# Mutating a nanobody against Mucilaginibacter thioredoxin

The target was thioredoxin from Mucilaginibacter: MIKIIDKTNFRKKVLNGSGLQIARFCAEWSGPCQMMGPIYQEMFDHYSSRASFYKIDVDEAPFLKNQLGVIELPTLFFYKNGKVIEIVTGMTTREFLIEKIEKALNH

The starting nanobody, numbered sequentially along its chain, was: QVQLQESGGGLVQAGGSLRLSCAASGSIISLGYMTWYRQAPGKQREWVATMDPEGTAFYASSVEGRFTLSRDNAKNTVYLQMNSLKPEDTAVYYCNLERNGRAYWGQGTQVTVSS

The two are predicted to dock like this:
């Protein structure tokens, strides 16, 4: 299962995690989040042994949303060694996400 | 001030059709995402369909092939054509406009499908 996180564990899980950490910001009311949800699940199913995947509900984590400047949903942050190496915003394709994950794994 | 008004709900027999409308004021609907959700009594709100700013429609698997989302920019209105209706489609249907990280909701319209 993709873990839901918030401000209480974001630092431990995402910033201090080893390897590639992917954090998706979404809301239940967001149509684009609903449309992209199955693709994110598919990425987790294929890559969970090589990267960590998280979900953040912007309505439950307003501090993180504001601190990271998240406006458009979904927004995916790719972290490695506590630093953002890629940000993917809005609607995208399965192939585009695969490309970004593979690139991030080789970073 | 952004306002959304749903209409077109009602009582229909299984196998029948209804067309829902969502008229918007205070924002141009083609500048955001227009989404239909539904909520049956005692259940969580369920995503039904979304139209992106460019007019491309996406559907939940439970309604794909039966429901069609369309848009009339001159009337600033989206439509949900619901065909082959089933009792499981009974719910209050809500229209949503998402723009610039904000969501605007209508009041909902009741759809009841009798067996």
């Amino acid at each position: 299962m993709i873990k839901i996180i918030d401000k209480t564990n974001f630092r431990k899980k995402v910033l201090n995690g080893s390897g590639l950490q992917i954090a998706r910001f979404c809301a239940e009311w967001s149509g684009p989040c609903q449309m992209m949800g199955p693709i994110y699940q598919e990425m987790f199913d294929h890559y969970s042994s090589r990267a960590s995947f998280y979900k953040i509900d912007v309505d439950e984590a307003p501090f993180l949303k504001n601190q990271l400047g998240v406006i458009e949903l979904p927004t995916l942050f790719f972290y490695k060694n506590g630093k953002v190496i890629e940000i993917v915003t809005g609607m995208t394709t399965r192939e585009f996400l695969i490309e970004k994950i593979e690139k991030a794994l080789n970073h | 001030q952004v306002q959304l008004q749903e209409s077109g709900g009602g009582l229909v027999q299984a196998g029948g059709s209804l067309r829902l409308s969502c008229a918007a004021s205070g924002s141009i609907i083609s500048l955001g995402y227009m989404t239909w959700y539904r909520q049956a009594p005692g259940k969580q709100r369920e995503w039904v369909a979304t139209m992106d700013p460019e007019g491309t429609a996406f559907y939940a698997s439970s309604v794909e092939g039966r429901f069609t989302l369309s848009r009339d920019n001159a009337k600033n209105t989206v439509y949900l054509q619901m065909n082959s209706l089933k009792p499981e489609d009974t719910a209050v249907y809500y229209c949503n406009l998402e723009r610039n990280g904000r969501a605007y909701w209508g009041q909902g319209t009741q759809v009841t499908v009798s067996s």

All structures and outcomes here were computed rather than measured, so every statement about binding is a prediction from a modeled interface.

## Step 1: F58L

Modeling suggested that the binder lost affinity with F58L. Phe58, in the binder's CDR2, had rested against Met35 on a target helix, a common pairing of an aromatic ring with a flexible, sulfur-bearing chain. Leucine kept the hydrophobic character but traded the flat ring for a branched tip, and the variant could not be placed reliably on the target. Phe58 stayed.

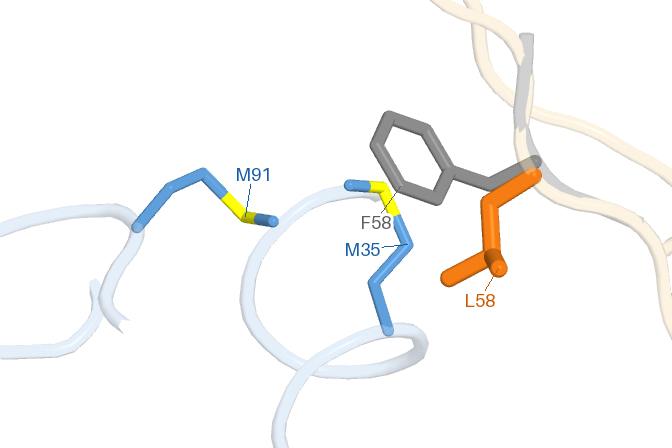
F58L laid onto the parent's pose near target Met35 and Met91, with the old side chain gray, the new one orange and the target's residues blue. Throughout, dashed lines are the polar contacts of just the one model drawn; a bond that most other predictions lack is treated as absent in the text.

## Step 2: N100K

Compared with the parent sequence, N100K was predicted to bind about equally well. Asn100 in CDR3 only grazed the target's Ile71, and the longer, positively charged lysine did the same. This position probably lay too near the rim for the swap to matter, and the mutation was not kept.

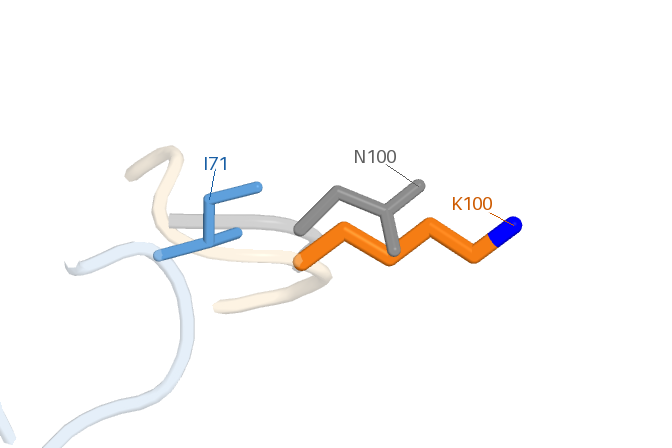
N100K beside target Ile71.

## Step 3: F58A

After F58A, the binder was expected to hold on much as before. Alanine still touched the target's Met35, despite having only a methyl group to offer. The ring was apparently dispensable in this parent, so its loss alone could not account for the leucine result. The parent sequence was unchanged.

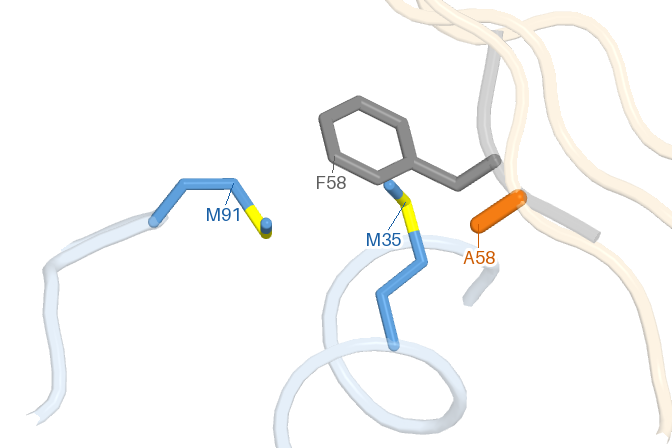
F58A with target Met35 and Met91.

## Step 4: F58V

F58V was unfavorable for predicted binding. With valine replacing the ring that lay against target Met35, no dependable pose emerged. Size did not explain this, since both the smaller alanine and the larger phenylalanine were accommodated. Branched aliphatic side chains may have fitted poorly here, though the contacts did not show why. Phe58 was retained.

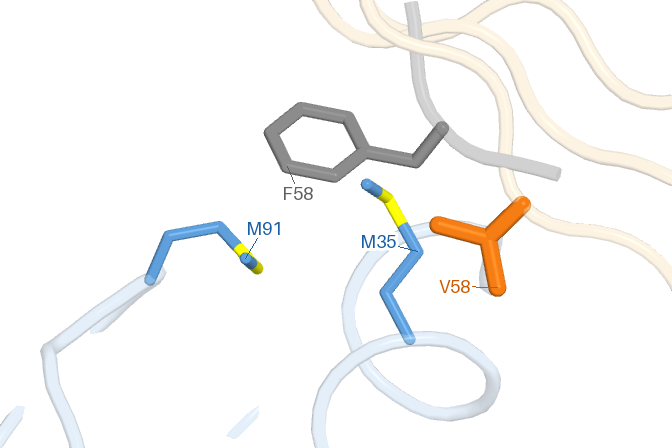
F58V with target Met35 and Met91.

## Step 5: Y33K

I read Y33K as a loss for predicted binding. Tyr33 in CDR1 had covered the target's Pro32 and Met91, both nonpolar, while the lysine variant found no convincing placement. Aromatic rings sit well against proline, and a flexible chain ending in a charge was probably a poor substitute. The tyrosine stayed.

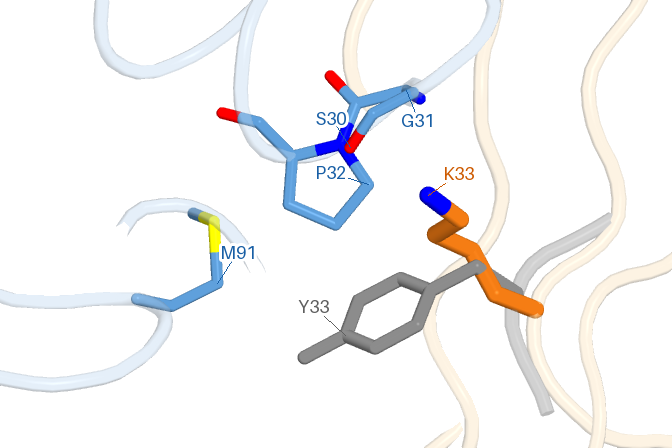
Y33K superposed on the parent's pose, with target Ser30, Gly31, Pro32 and Met91.

## Step 6: E98K

The models indicated that affinity fell with E98K. Glu98 in CDR3 had lain against the target's Trp29 and Ser30, hydrogen bonding to Ser30 and to the backbone of Gly31. Lysine reverses the charge and cannot accept hydrogen bonds, which plausibly explains why the variant had no well-defined pose. Glu98 was kept.

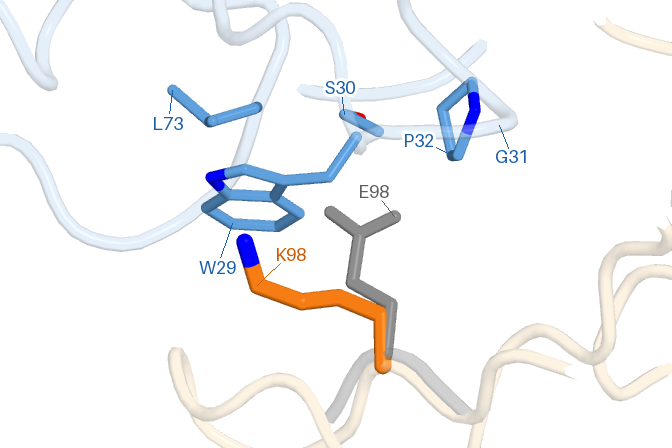
E98K overlaid on the parent's pose, with target Trp29, Ser30, Gly31, Pro32 and Leu73.

## Step 7: G101P

Relative to the parent sequence, G101P was predicted to bind worse. Gly101 in CDR3 had merely brushed the target's Trp29 and Ile71, yet the proline variant could not be positioned with any certainty. Such light contacts hardly explained the loss. More likely, the loop needed a backbone conformation open to glycine and closed to proline, and the mutation was dropped.

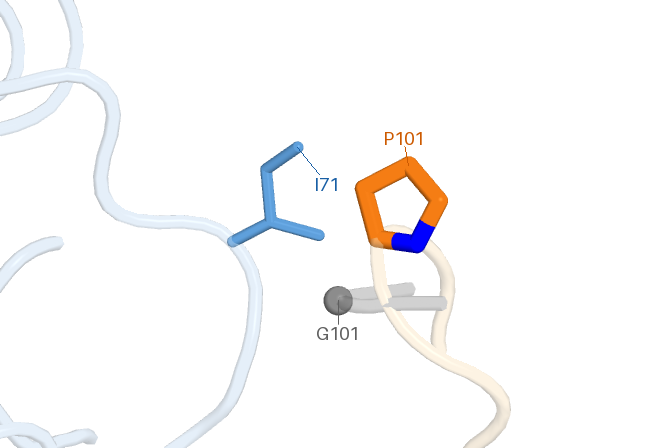
G101P laid onto the parent's pose near target Ile71.

## Step 8: T50N

With T50N, the modeled binder held the target more loosely. Thr50 in CDR2 had sat against the target's Gly31 and Met35, and asparagine left the binding pose uncertain. Its amide needs hydrogen-bond partners, which this largely nonpolar patch may not have supplied. The parent sequence stood.

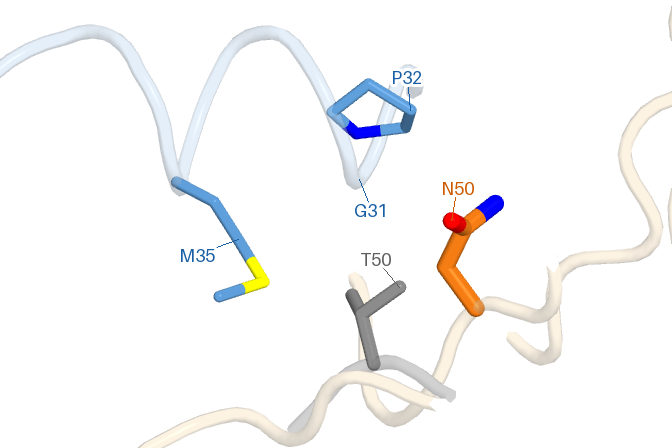
T50N with target Gly31, Pro32 and Met35.

## Step 9: Y33L

Y33L came out as unfavorable in the prediction. The contacts that Tyr33 made with target Pro32 and Met91 gave way to a complex that could not be modeled reliably. Since leucine is nonpolar and uncharged, hydrophobicity alone seemed insufficient, and the ring's breadth or reach probably mattered. Tyr33 remained.

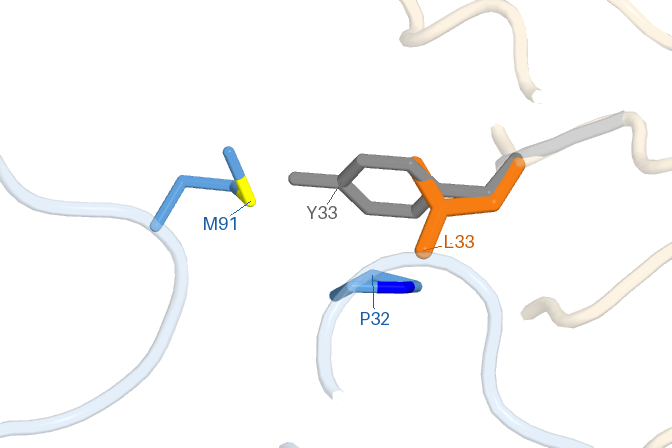
Y33L superposed on the parent's pose, with target Pro32 and Met91.

## Step 10: T50L

To my eye, T50L was a large gain for predicted binding. Threonine had touched the target's Gly31 and Met35, whereas leucine kept Gly31, gave up Met35 and reached Pro32 and Met91. Because glycine has no side chain, it leaves room for a partner's, and leucine probably filled that space while burying nonpolar surface on the proline and methionine.

The binder's framework Tyr37 also shifted, exchanging a hydrogen bond to the backbone of target Glu28 for one to the backbone of Gly31. That adjustment may have contributed. The T50L variant became the parent sequence.

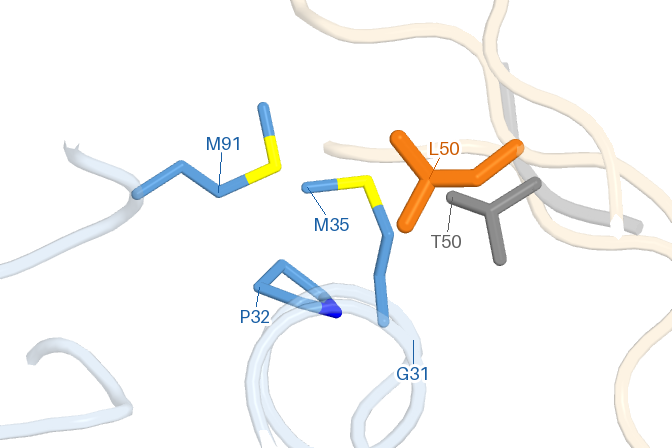
T50L with target Gly31, Pro32, Met35 and Met91.

## Step 11: A103N

According to the modeling, the binder retained its affinity with A103N. Ala103 in CDR3 lay against the target's Trp29, and asparagine preserved that contact without adding a hydrogen bond. A modest polar side chain thus seemed acceptable beside the indole ring but brought no benefit, so it was not carried forward.

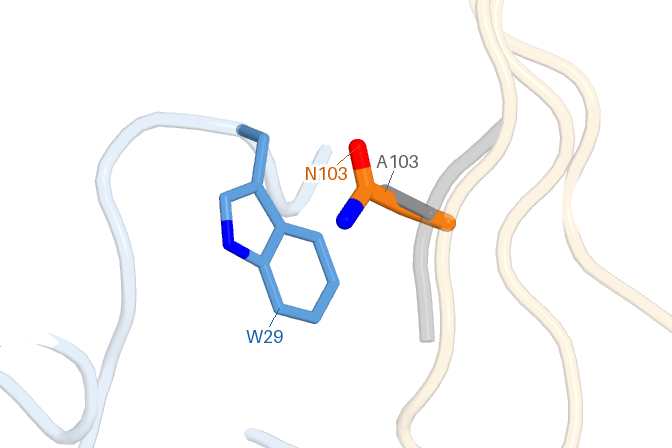
A103N beside target Trp29.

## Step 12: L50E

Against the parent sequence, L50E was predicted to bind far worse. Leu50 had nestled against the target's Gly31, Pro32 and Met91, but the glutamate variant had no credible pose. A carboxylate here would probably have to shed its water with no countercharge to compensate, in keeping with the poor showing of asparagine. Leu50 stayed.

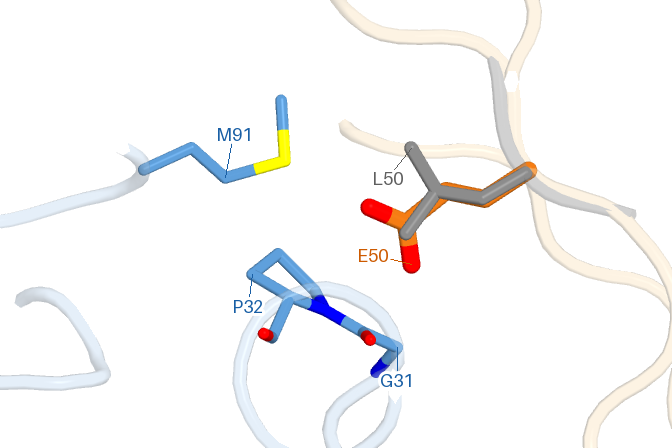
L50E overlaid on the parent's pose, with target Gly31, Pro32 and Met91.

## Step 13: A103P

After A103P, the binder was expected to bind more tightly. Proline met the same target residue as alanine had, Trp29, so the gain did not come from a new partner. Its compact ring may have sat more snugly against the indole, or its restricted backbone may have steadied CDR3. A103P joined T50L in the parent sequence.

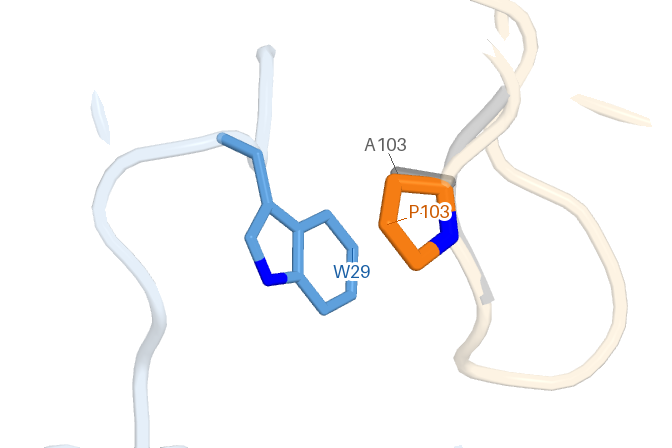
A103P beside target Trp29.

## Step 14: L50R

L50R was strongly unfavorable for modeled binding. Arginine replaced the leucine seated on target Gly31, Pro32 and Met91, and the complex lost its well-defined arrangement. With both charges and a neutral amide now faring badly, the simplest inference was that this site wanted nonpolar surface. Arginine's length may have added crowding, and leucine was kept.

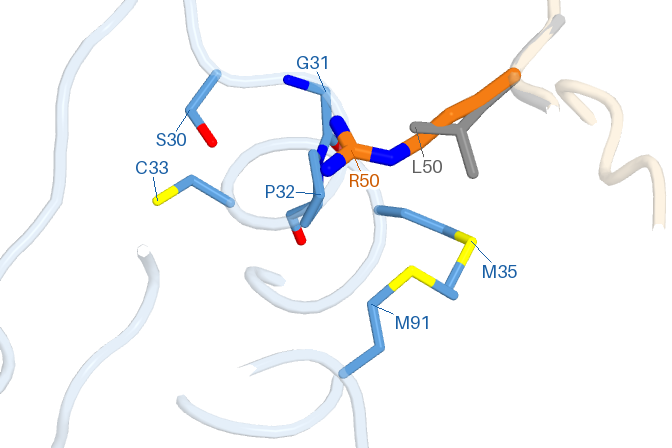
L50R laid onto the parent's pose, with target Ser30, Gly31, Pro32, Cys33, Met35 and Met91.

## Step 15: F58D

I took F58D as a large loss for predicted binding. In this parent, Phe58 touched the target's Met91 as well as Met35, and aspartate kept only the Met35 contact. A negative charge beside methionines was probably costly in itself. Alanine had been tolerated, but in the starting sequence, so the effects of adding charge and losing the ring could not be separated. Phe58 remained.

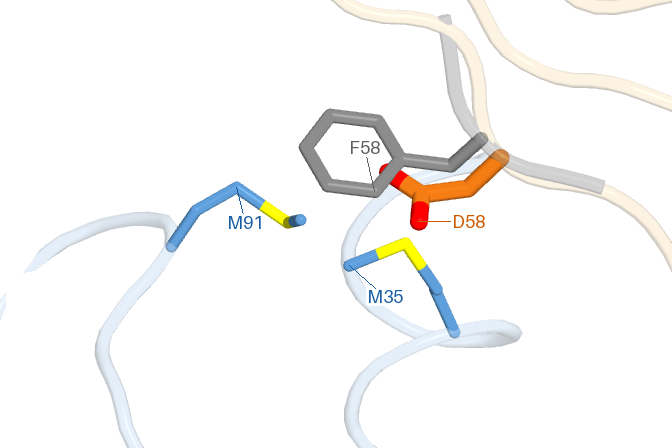
F58D with target Met35 and Met91.

## Step 16: Y33L

Modeling suggested that the binder lost much of its affinity when Y33L was made in the parent carrying Leu50 and Pro103. Tyr33 still lay across target Pro32 and Met91, and leucine again yielded no trustworthy pose. Although the binder's Leu50 now touched those same residues, it apparently could not stand in for the ring. The mutation was discarded.

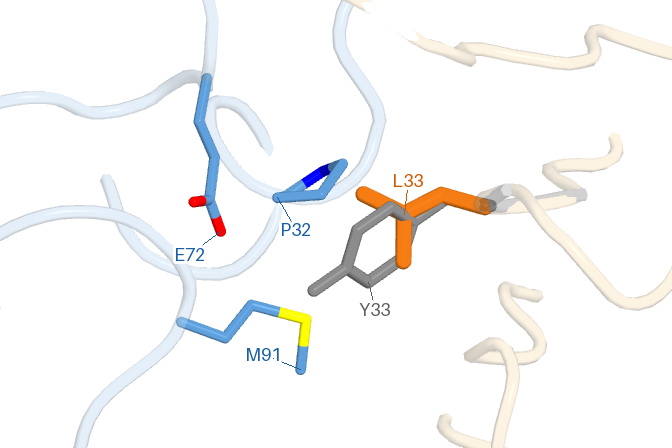
Y33L superposed on the parent's pose, with target Pro32, Glu72 and Met91.

## Step 17: P103I

Next to the parent sequence, P103I was predicted to bind far worse. Pro103 had rested on the target's Trp29, while isoleucine left the binder without a settled placement. Losing proline's rigidity was unlikely to be the whole story, since alanine and asparagine had both allowed this contact. The bulky, branched side chain may not have fitted, and proline stayed.

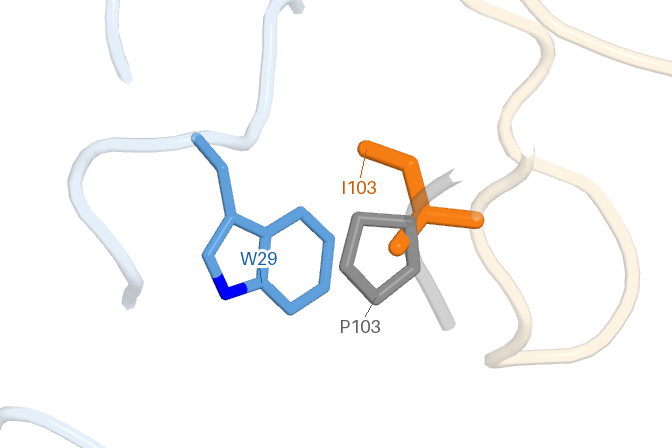
P103I beside target Trp29.

## Step 18: P103F

With P103F, the binder was expected to bind much more weakly. Phenylalanine can in principle stack on tryptophan, but no reliable complex replaced the one in which proline met target Trp29. Together with isoleucine, this suggested limited room for large hydrophobic groups at this position. The parent sequence was kept.

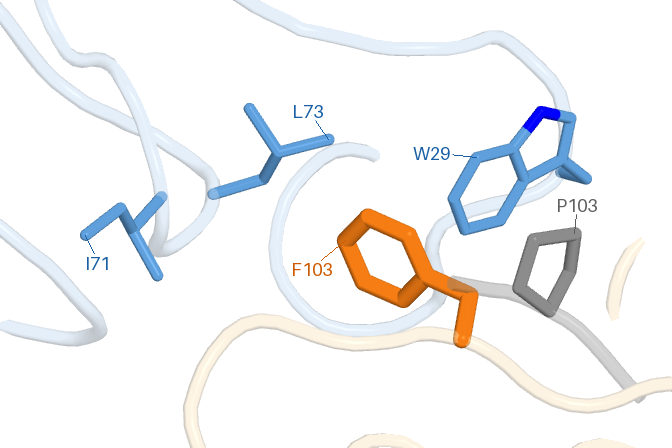
P103F with target Trp29, Ile71 and Leu73.

## Step 19: Y33T

Y33T proved highly unfavorable in the models. Threonine still touched the target's Pro32 but no longer reached Met91, whereas tyrosine had spanned both. Alongside the lysine and leucine results, this pointed to a need for a broad ring bridging the two residues. Tyr33 was retained.

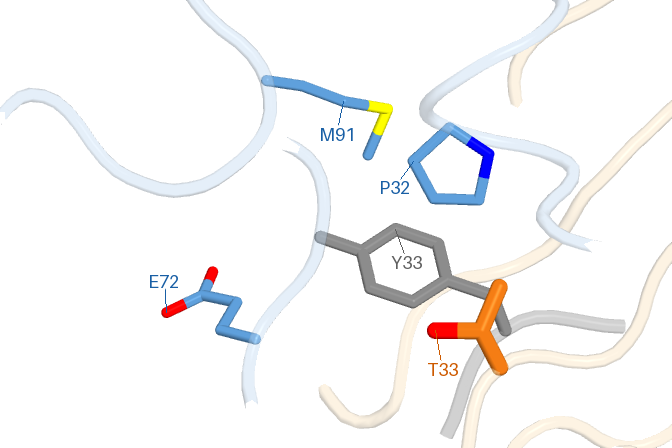
Y33T with target Pro32, Glu72 and Met91.

## The resulting design and the target's preferences

The best design carried T50L/A103P and was predicted to bind far better than the starting nanobody, with a confidently modeled interface.

Its sequence was: QVQLQESGGGLVQAGGSLRLSCAASGSIISLGYMTWYRQAPGKQREWVALMDPEGTAFYASSVEGRFTLSRDNAKNTVYLQMNSLKPEDTAVYYCNLERNGRPYWGQGTQVTVSS

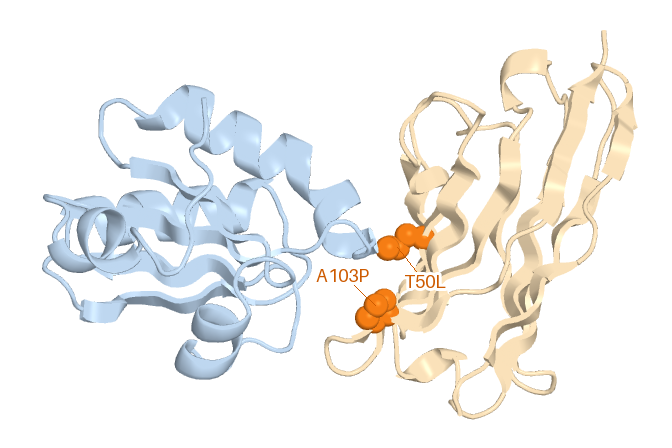
The whole final complex, with the target pale blue, the binder pale orange and the side chains changed by T50L/A103P as orange spheres.

The predictions favored nonpolar cover over the target's Gly31, Pro32, Met35 and Met91. On the binder, that meant leucine at position 50, the source of the largest gain, and tyrosine at 33, which none of the nonaromatic substitutes could replace. Phenylalanine at 58 lay against both methionines, although alanine had served about as well in the starting sequence.

Around the target's Trp29 and Ser30, the models favored a compact proline at binder position 103, a glutamate at 98 to hydrogen bond with the serine, and glycine over proline at 101. Position 100 was indifferent to the one swap tried. Several binder residues contributed contacts but were never mutated: Tyr37 hydrogen bonded to the backbone of target Trp29 and Gly31, Trp105 lay on Trp29, Trp47 met Gln34 and Met35, and Thr35 touched Gly31.

The predictions argued against a charge or an amide at binder position 50, a branched aliphatic or acidic residue at 58, loss of the ring at 33, charge reversal at 98 and large hydrophobic groups at 103. Added hydrophobicity appeared to help only where the side chain's shape suited the space available.